# Fitting a nanobody to a Type VI secretion protein

This site on a Type VI secretion protein from Pseudomonadota mixes greasy side chains with charges of both signs. A binder has to cover the former without stranding the latter away from water.

Target: MSARLFLTFGFALLAGCSFFGPKVDLDSLTLDVAPKANDDTPIAVDFIAVNDPDLLKQLSGISARQWFAEREQYQRDYRQLMSVWGLELVPGQFIDRQPFPLGGKRAAGLLVFASYNTPGAHRLRLDDQSDAWLKFDSREMSLVSKEN

Starting nanobody: QVQLVESGGGLVQAGGSLRLSCAASGRTSNIVGVGWFRQAPGKEREFVAAIIFITGSKYYADSVKGRFTISRDNAKNTVYLQMNSLKPEDTAVYYCAAGVVDEEDYYGPDYTIYWGQGTQVTVSS

Predicted starting complex, target first:
């Protein structure tokens, strides 16, 4: 029966859509924490591969403070729609080209939250690179564009 | 582990309506969502619509938005595609696909995609 062979022949993708869509392209991370970042305190960082566009839109509207306060409930409610990996970074830390554990997960998008002490969303969207350099400055994280 | 059977295809006039069904059997409790795709002769298979079971979220290709509606029976084993205002360009074999979480690792789910065998829709002018 060759009908299944036809079925694996190509498919249409919607930007930021459904679990039928693309896989996370990101394979490796460089994590670059400035000396005395975050008032010289550790920074928790969570990466979230979200495979539902409506959930992705919802999470794209919250701050890191809200994510870290509510993440247990989000994981209980939406366990089958998200994959989460996190770590704690310290001021002055440099991690060169760490393998990214969520690479290859199907996702509508990839979000990052960082637990800075200062006000702000402290959230990034990482959708379209195979290697990323994240810089954690005194009051904010950013993506260094040279990793494209 | 999951079998999908499409039904409801056929020949219909332009402007008409048709309802496709995707009936799932086997280990259906692990299905996270169902999508519809279509493939016309000489063209690549394209996304049509999807529904995510946990959130109830529905997604449509721009070419069918406003004309097609995806829905799920509360019995949880059948997903429908209501196709209204049909055009000759809608002529294709329509496939349903299910996203199934067969395995999870420490970080979250891994999905397997199961496909039905397809049902022909032909829209005559």
């Amino acid at each position: 029966m060759s009908a299944r062979l036809f079925l694996t022949f190509g498919f249409a993708l919607l930007a930021g859509c459904s679990f039928f869509g693309p896989k996370v392209d990101l394979d490796s991370l460089t994590l670059d924490v400035a000396p005395k970042a975050n008032d010289d305190t550790p920074i928790a960082v969570d990466f979230i591969a979200v495979n539902d566009p409506d959930l992705l839109k919802q999470l794209s509207g919250i701050s890191a403070r809200q994510w870290f306060a509510e993440r247990e409930q989000y994981q209980r409610d939406y366990r089958q729609l998200m994959s989460v990996w996190g770590l704690e970074l310290v001021p002055g830390q440099f991690i060169d080209r760490q393998p990214f554990p969520l690479g290859g997960k199907r996702a509508a998008g990839l979000l990052v939250f960082a637990s800075y002490n200062t006000p702000g969303a402290h959230r990034l969207r990482l959708d379209d690179q195979s290697d990323a350099w994240l810089k954690f400055d005194s009051r904010e994280m950013s993506l260094v564009s040279k990793e494209n | 582990q999951v079998q999908l059977v499409e039904s409801g295809g056929g020949l219909v006039q332009a402007g008409g309506s048709l309802r496709l069904s995707c009936a799932a059997s086997g280990r259906t409790s692990n299905i996270v969502g169902v999508g519809w795709f279509r493939q016309a002769p000489g063209k690549e298979r394209e996304f049509v619509a999807a529904i995510i079971f946990i959130t109830g979220s529905k997604y449509y290709a721009d070419s069918v938005k406003g004309r097609f509606t995806i829905s799920r029976d509360n019995a949880k084993n059948t997903v429908y595609l209501q196709m209204n205002s049909l055009k000759p360009e809608d002529t294709a074999v329509y496939y349903c696909a299910a996203g199934v979480v067969d395995e999870e690792d420490y970080y979250g789910p891994d999905y397997t995609i199961y496909w039905g065998q397809g049902t022909q829709v032909t829209v005559s002018s």

All structures and binding outcomes here were computed, not measured. Numbering is sequential along each chain, with no antibody scheme, and every edit is to the nanobody.

## The loops around the target's Phe19

The first design combined Val32 to Phe, Thr55 to Val and Gly99 to Asp, and ranked far worse than the start. Val32 had rested against target Gln80, Thr55 against Tyr78, and Gly99 had grazed Phe19 and Phe20. The variant could not be placed reliably, so no single edit could be blamed.

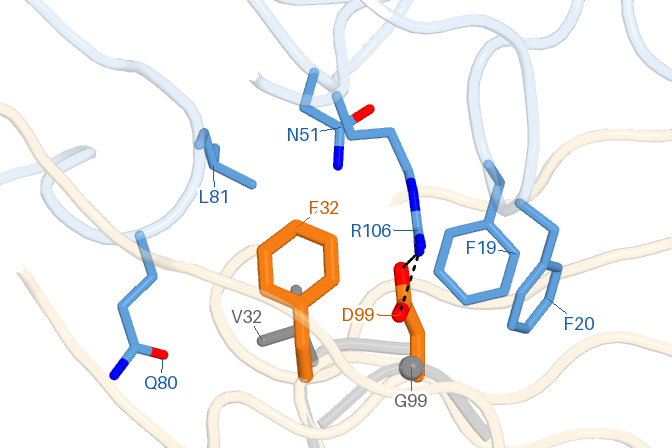
Val32 to Phe and Gly99 to Asp near target Phe19, Phe20 and Gln80, with old side chains gray, new ones orange and target residues blue. Dashes in these pictures mark polar contacts in a single prediction; some don't hold up in repeat predictions, and the text doesn't count them.

Ile52 to Leu, in CDR2, reduced predicted binding. Leucine kept target Phe19 but traded Leu81 for Asp52, and binder Tyr59 lost its hydrogen bond to the target's Asp54 backbone. Branching near the backbone may suit this spot better.

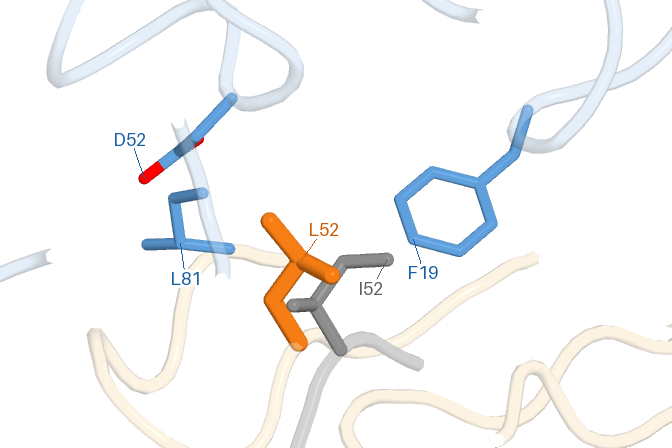
Ile52 to Leu beside target Phe19, Asp52 and Leu81.

With Gly99 to Asp, Glu104 to Ala and Gly108 to Ser, predicted binding was essentially unchanged. Asp99 formed a salt bridge with target Arg106, and Ser108 added a hydrogen bond to Lys105. Meanwhile, the bridges from binder Glu104 to Arg79 and binder Asp105 to Lys105 disappeared. Gains and losses may have cancelled, and the starting sequence stayed.

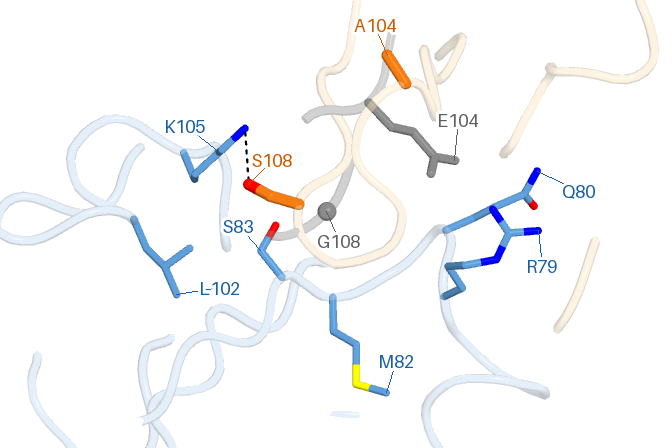
Gly108 to Ser and Glu104 to Ala near target Arg79 and Lys105.

## CDR3 and CDR2 along the target's polar loops

Tyr111 to Gly ranked far worse. The CDR3 tyrosine had lain against target Phe19, Asn51 and Arg106 while hydrogen bonding to the Gln80 backbone. Without it no dependable complex emerged, suggesting that the ring anchored the loop, though glycine's flexibility could also have hurt.

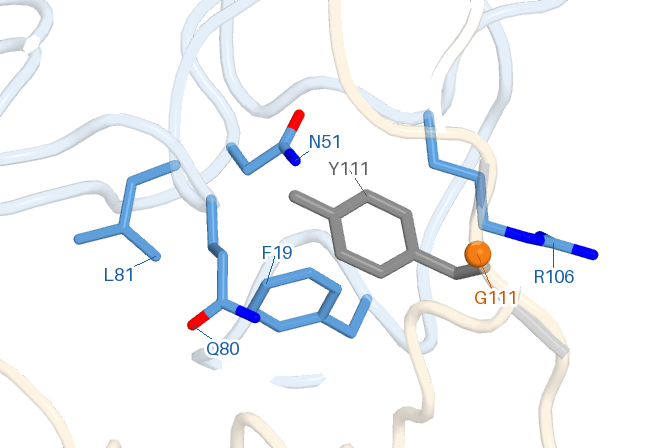
Tyr111 to Gly among target Phe19, Asn51, Gln80 and Arg106.

Tyr59 to Asp made little difference to the ranking and was not kept. Tyrosine had touched target Pro53 and hydrogen bonded to Asp52 and the Asp54 backbone, whereas aspartate made no lasting contact. Those CDR2 interactions apparently contributed little.

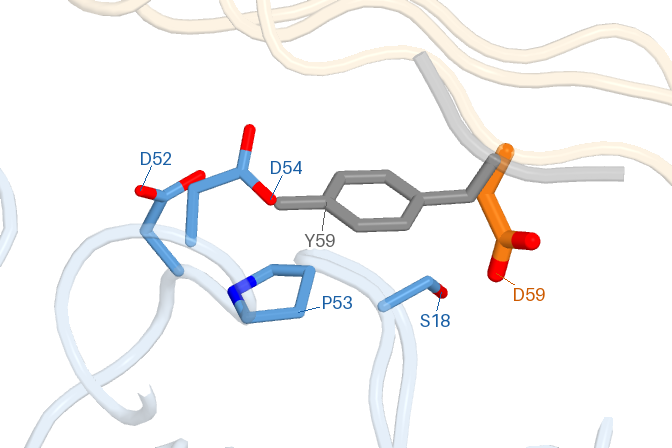
Tyr59 to Asp near target Asp52, Pro53 and Asp54.

Ile54 to Leu improved predicted binding, giving a new best design so far. Both isomers sat against target Tyr78 and Leu81. Elsewhere, binder Tyr111 gained a hydrogen bond to Asn51, and binder Val101 left Gln80. Leucine may fit this hydrophobic patch more comfortably, but the contacts did not settle why.

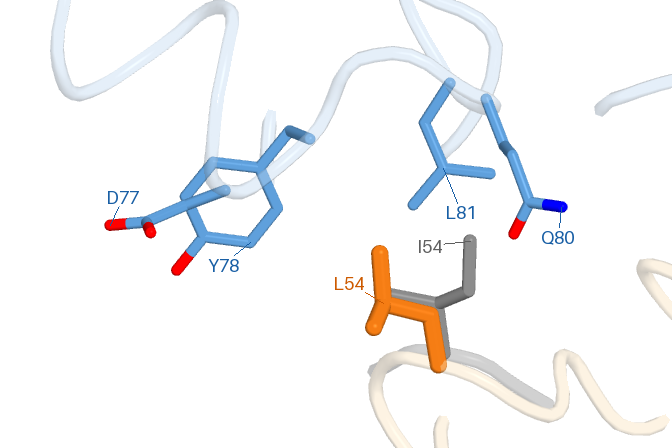
Ile54 to Leu against target Tyr78 and Leu81.

## CDR3 from the target's phenylalanines to its strand

On the Leu54 background, Gly99 to Val ranked about the same and was dropped. Valine made fuller contact with target Phe19 and Phe20, and binder Ile113 reached Arg106, but Tyr111 lost its bond to Asn51. Extra hydrophobic contact brought no net gain here.

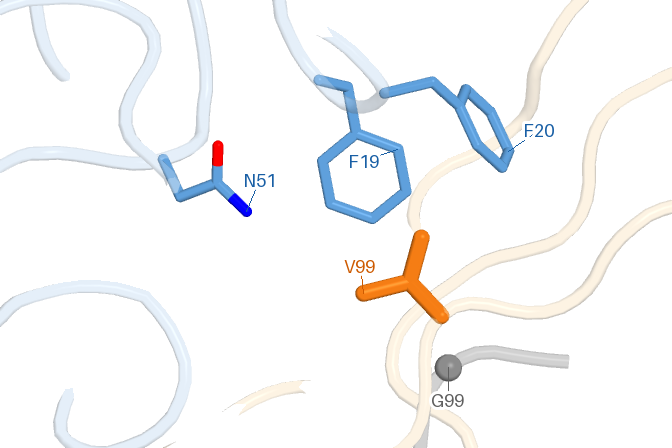
Gly99 to Val beside target Phe19 and Phe20.

Predicted binding fell sharply with Pro109 to Arg. Proline had nestled against target Gln80, its backbone hydrogen bonding to Lys105. The variant had no trustworthy binding geometry. Losing proline's rigidity, or bringing a long cation near Lys105 and Arg79, could explain that.

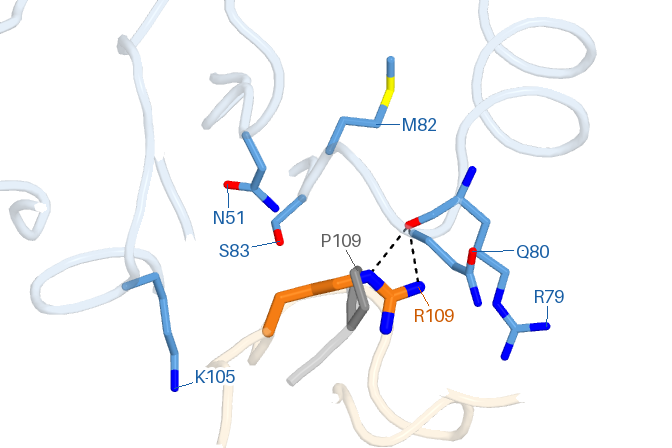
Pro109 to Arg near target Arg79, Gln80 and Lys105.

Tyr107 to Leu left the ranking about level, so tyrosine stayed. Leucine preserved the backbone hydrogen bond with target Val84 in the strand and still touched Trp85, Pro101 and Leu102. An aliphatic side chain seemed to cover that patch as well as a ring.

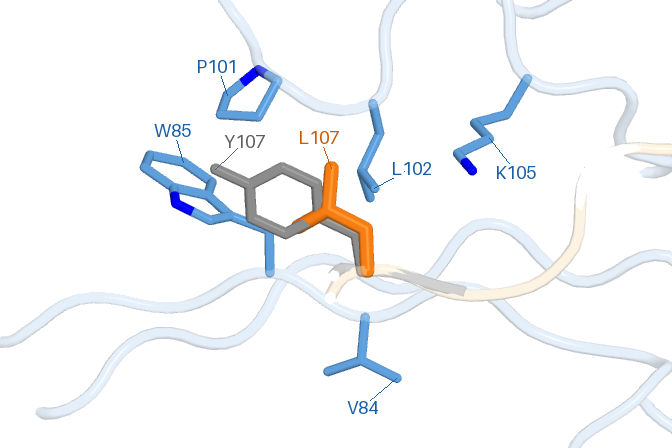
Tyr107 to Leu against target Val84, Trp85, Pro101 and Leu102.

## CDR1 and CDR3 around the target's Gln80

Val32 to Asn, Pro109 to Gln and Tyr111 to Glu together ranked far worse. All the original residues had contacted target Gln80, and Val32 and Tyr111 also met Phe19. No credible arrangement was found for the variant. Polar replacements probably covered this surface poorly, though their separate effects were unknown.

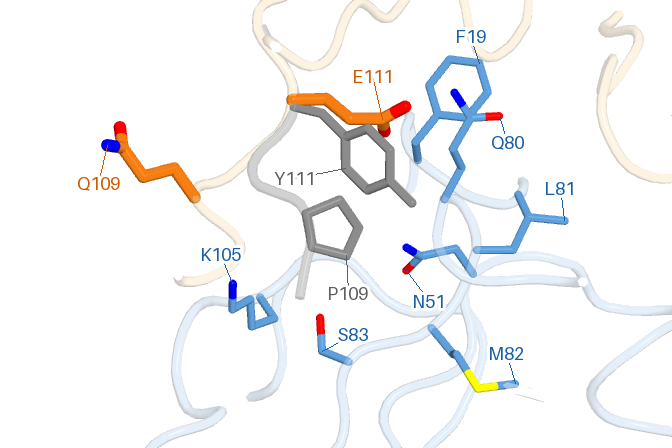
Tyr111 to Glu and Pro109 to Gln, overlaid on the earlier pose near target Phe19, Gln80 and Lys105.

Gly33 to Arg, Val34 to Thr and Pro109 to Val greatly reduced predicted binding, again leaving the placement uncertain. Gly33 and Val34 had only brushed target Phe19 and Phe20, respectively. Losing the proline beside Gln80 was a plausible cause, but so was crowding by the arginine.

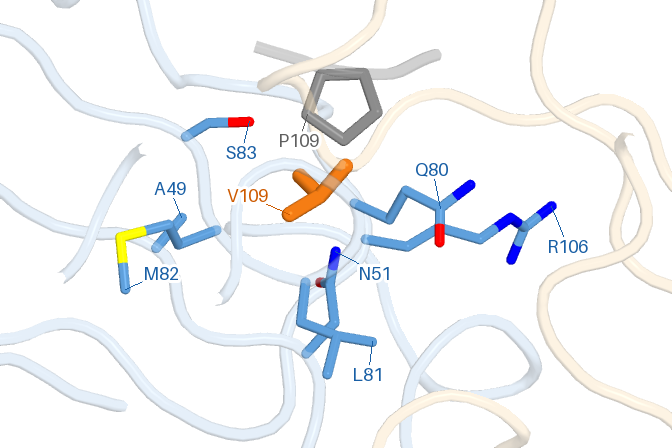
Pro109 to Val, overlaid on the earlier pose near target Gln80 and Ser83.

Ser29 to Asp, Gly99 to Leu and Val101 to Ile ranked better and were carried forward together. Leu99 settled against target Phe19 and Phe20, Ile101 restored contact with Gln80, and Asp29, like serine, found no consistent partner. Added nonpolar coverage was a reasonable explanation, but no edit was isolated, and valine at 99 had reached the same rings without benefit.

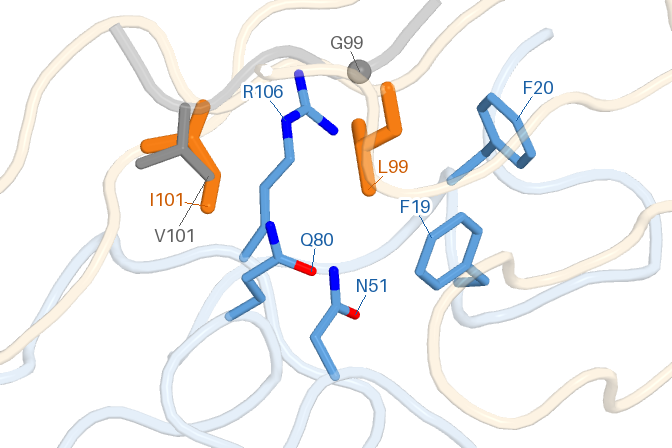
Gly99 to Leu and Val101 to Ile near target Phe19, Phe20 and Gln80.

## CDR2 and its neighbours at the target's Asp52 and Asp54

Ile52 to Val improved predicted binding further and was kept. Valine retained target Phe19, Asp52 and Leu81, and binder Ala50 now reached Phe20, although binder Thr55 and Tyr59 lost hydrogen bonds to Asp52 and Asp54, respectively. Trimming a methyl group while keeping the branch near the backbone may have let the surfaces sit closer.

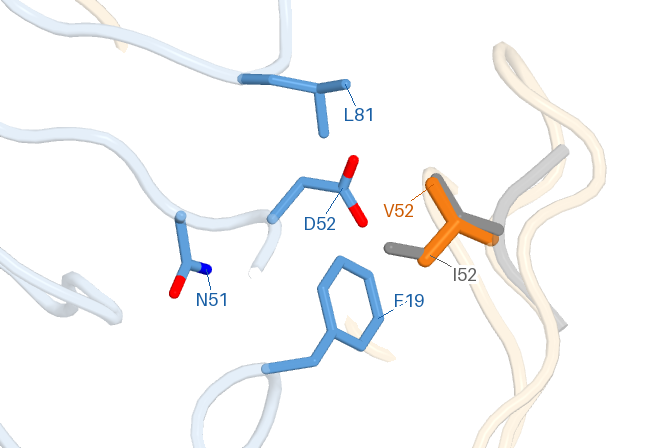
Ile52 to Val beside target Phe19, Asp52 and Leu81.

The design with Ser57 to Arg, Ile101 to Thr and Tyr107 to Gly ranked worse than the best design so far. Arg57 replaced a hydrogen bond to target Asp54 with a salt bridge, but Thr101 only skimmed Gln80. Gly107 kept just its backbone bond to Val84, with binder Tyr106 taking over Trp85 and Pro101. Binder Asp105 and Asp110 also lost their bridges to Lys105. Together, the losses apparently outweighed the new charge pair.

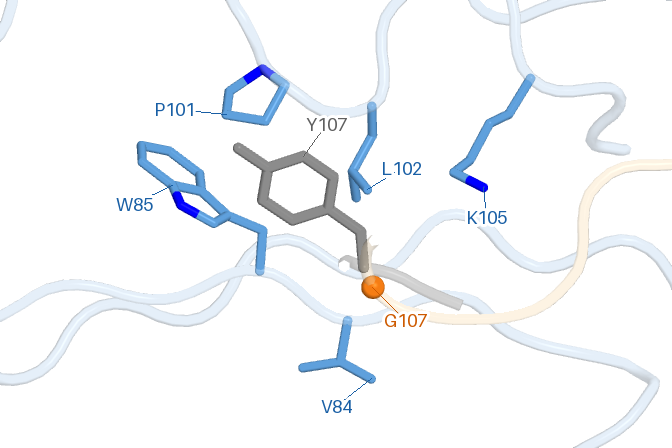
Tyr107 to Gly near target Val84, Trp85, Pro101 and Leu102.

Predicted binding was reduced by Asp29 to Asn, Val52 to Asn and Leu54 to Phe. Asn29 lost a faint contact with target Gln80. Asn52 hydrogen bonded to target Asp52 but put an amide against Phe19 and Leu81, while Phe54 left Tyr78 and Leu81 for Gln80. Either of the latter changes could have spoiled the hydrophobic fit.

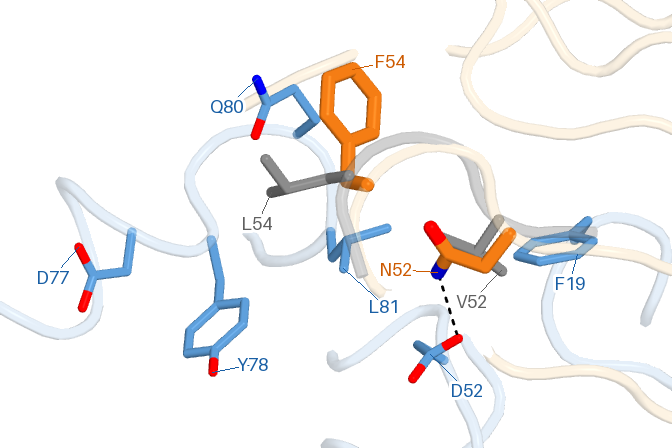
Val52 to Asn and Leu54 to Phe near target Phe19, Asp52, Tyr78 and Leu81.

## What the target wants from a binder

The best design overall carried Ser29 to Asp, Ile52 to Val, Ile54 to Leu, Gly99 to Leu and Val101 to Ile. It ranked far better than the start, with a confidently modelled interface.

Final nanobody: QVQLVESGGGLVQAGGSLRLSCAASGRTDNIVGVGWFRQAPGKEREFVAAIVFLTGSKYYADSVKGRFTISRDNAKNTVYLQMNSLKPEDTAVYYCAALVIDEEDYYGPDYTIYWGQGTQVTVSS

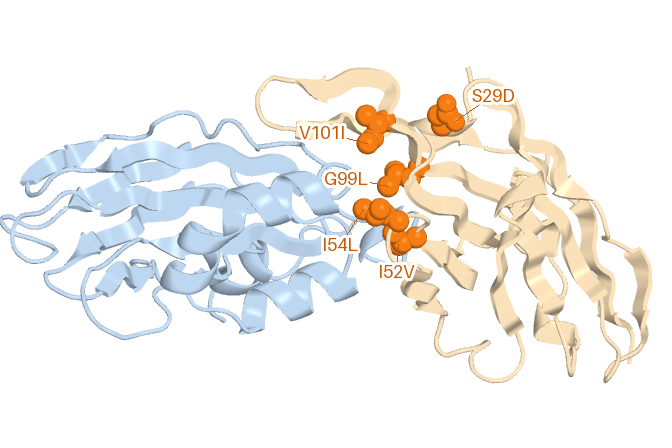
The final complex, with the target pale blue, the nanobody pale orange and side chains that differ from the start as orange spheres.

The predictions favored well-fitted aliphatic side chains over target Phe19, Phe20, Tyr78 and Leu81: valine at binder position 52, leucine at 54 and, less certainly, leucine at 99, alongside isoleucine at 101 against Gln80.

They also favored keeping the binder's Pro109 and Tyr111 beside target Gln80, with either tyrosine or leucine at 107 over Trp85. Acidic binder residues at 104, 105 and 110 complemented target Arg79 and Lys105, though their individual value was not established, and binder Tyr59 appeared replaceable.

The modelled results argued against leucine at 52, against replacing Pro109 or Tyr111, and, more tentatively, against giving up hydrophobic fit for an extra salt bridge or hydrogen bond.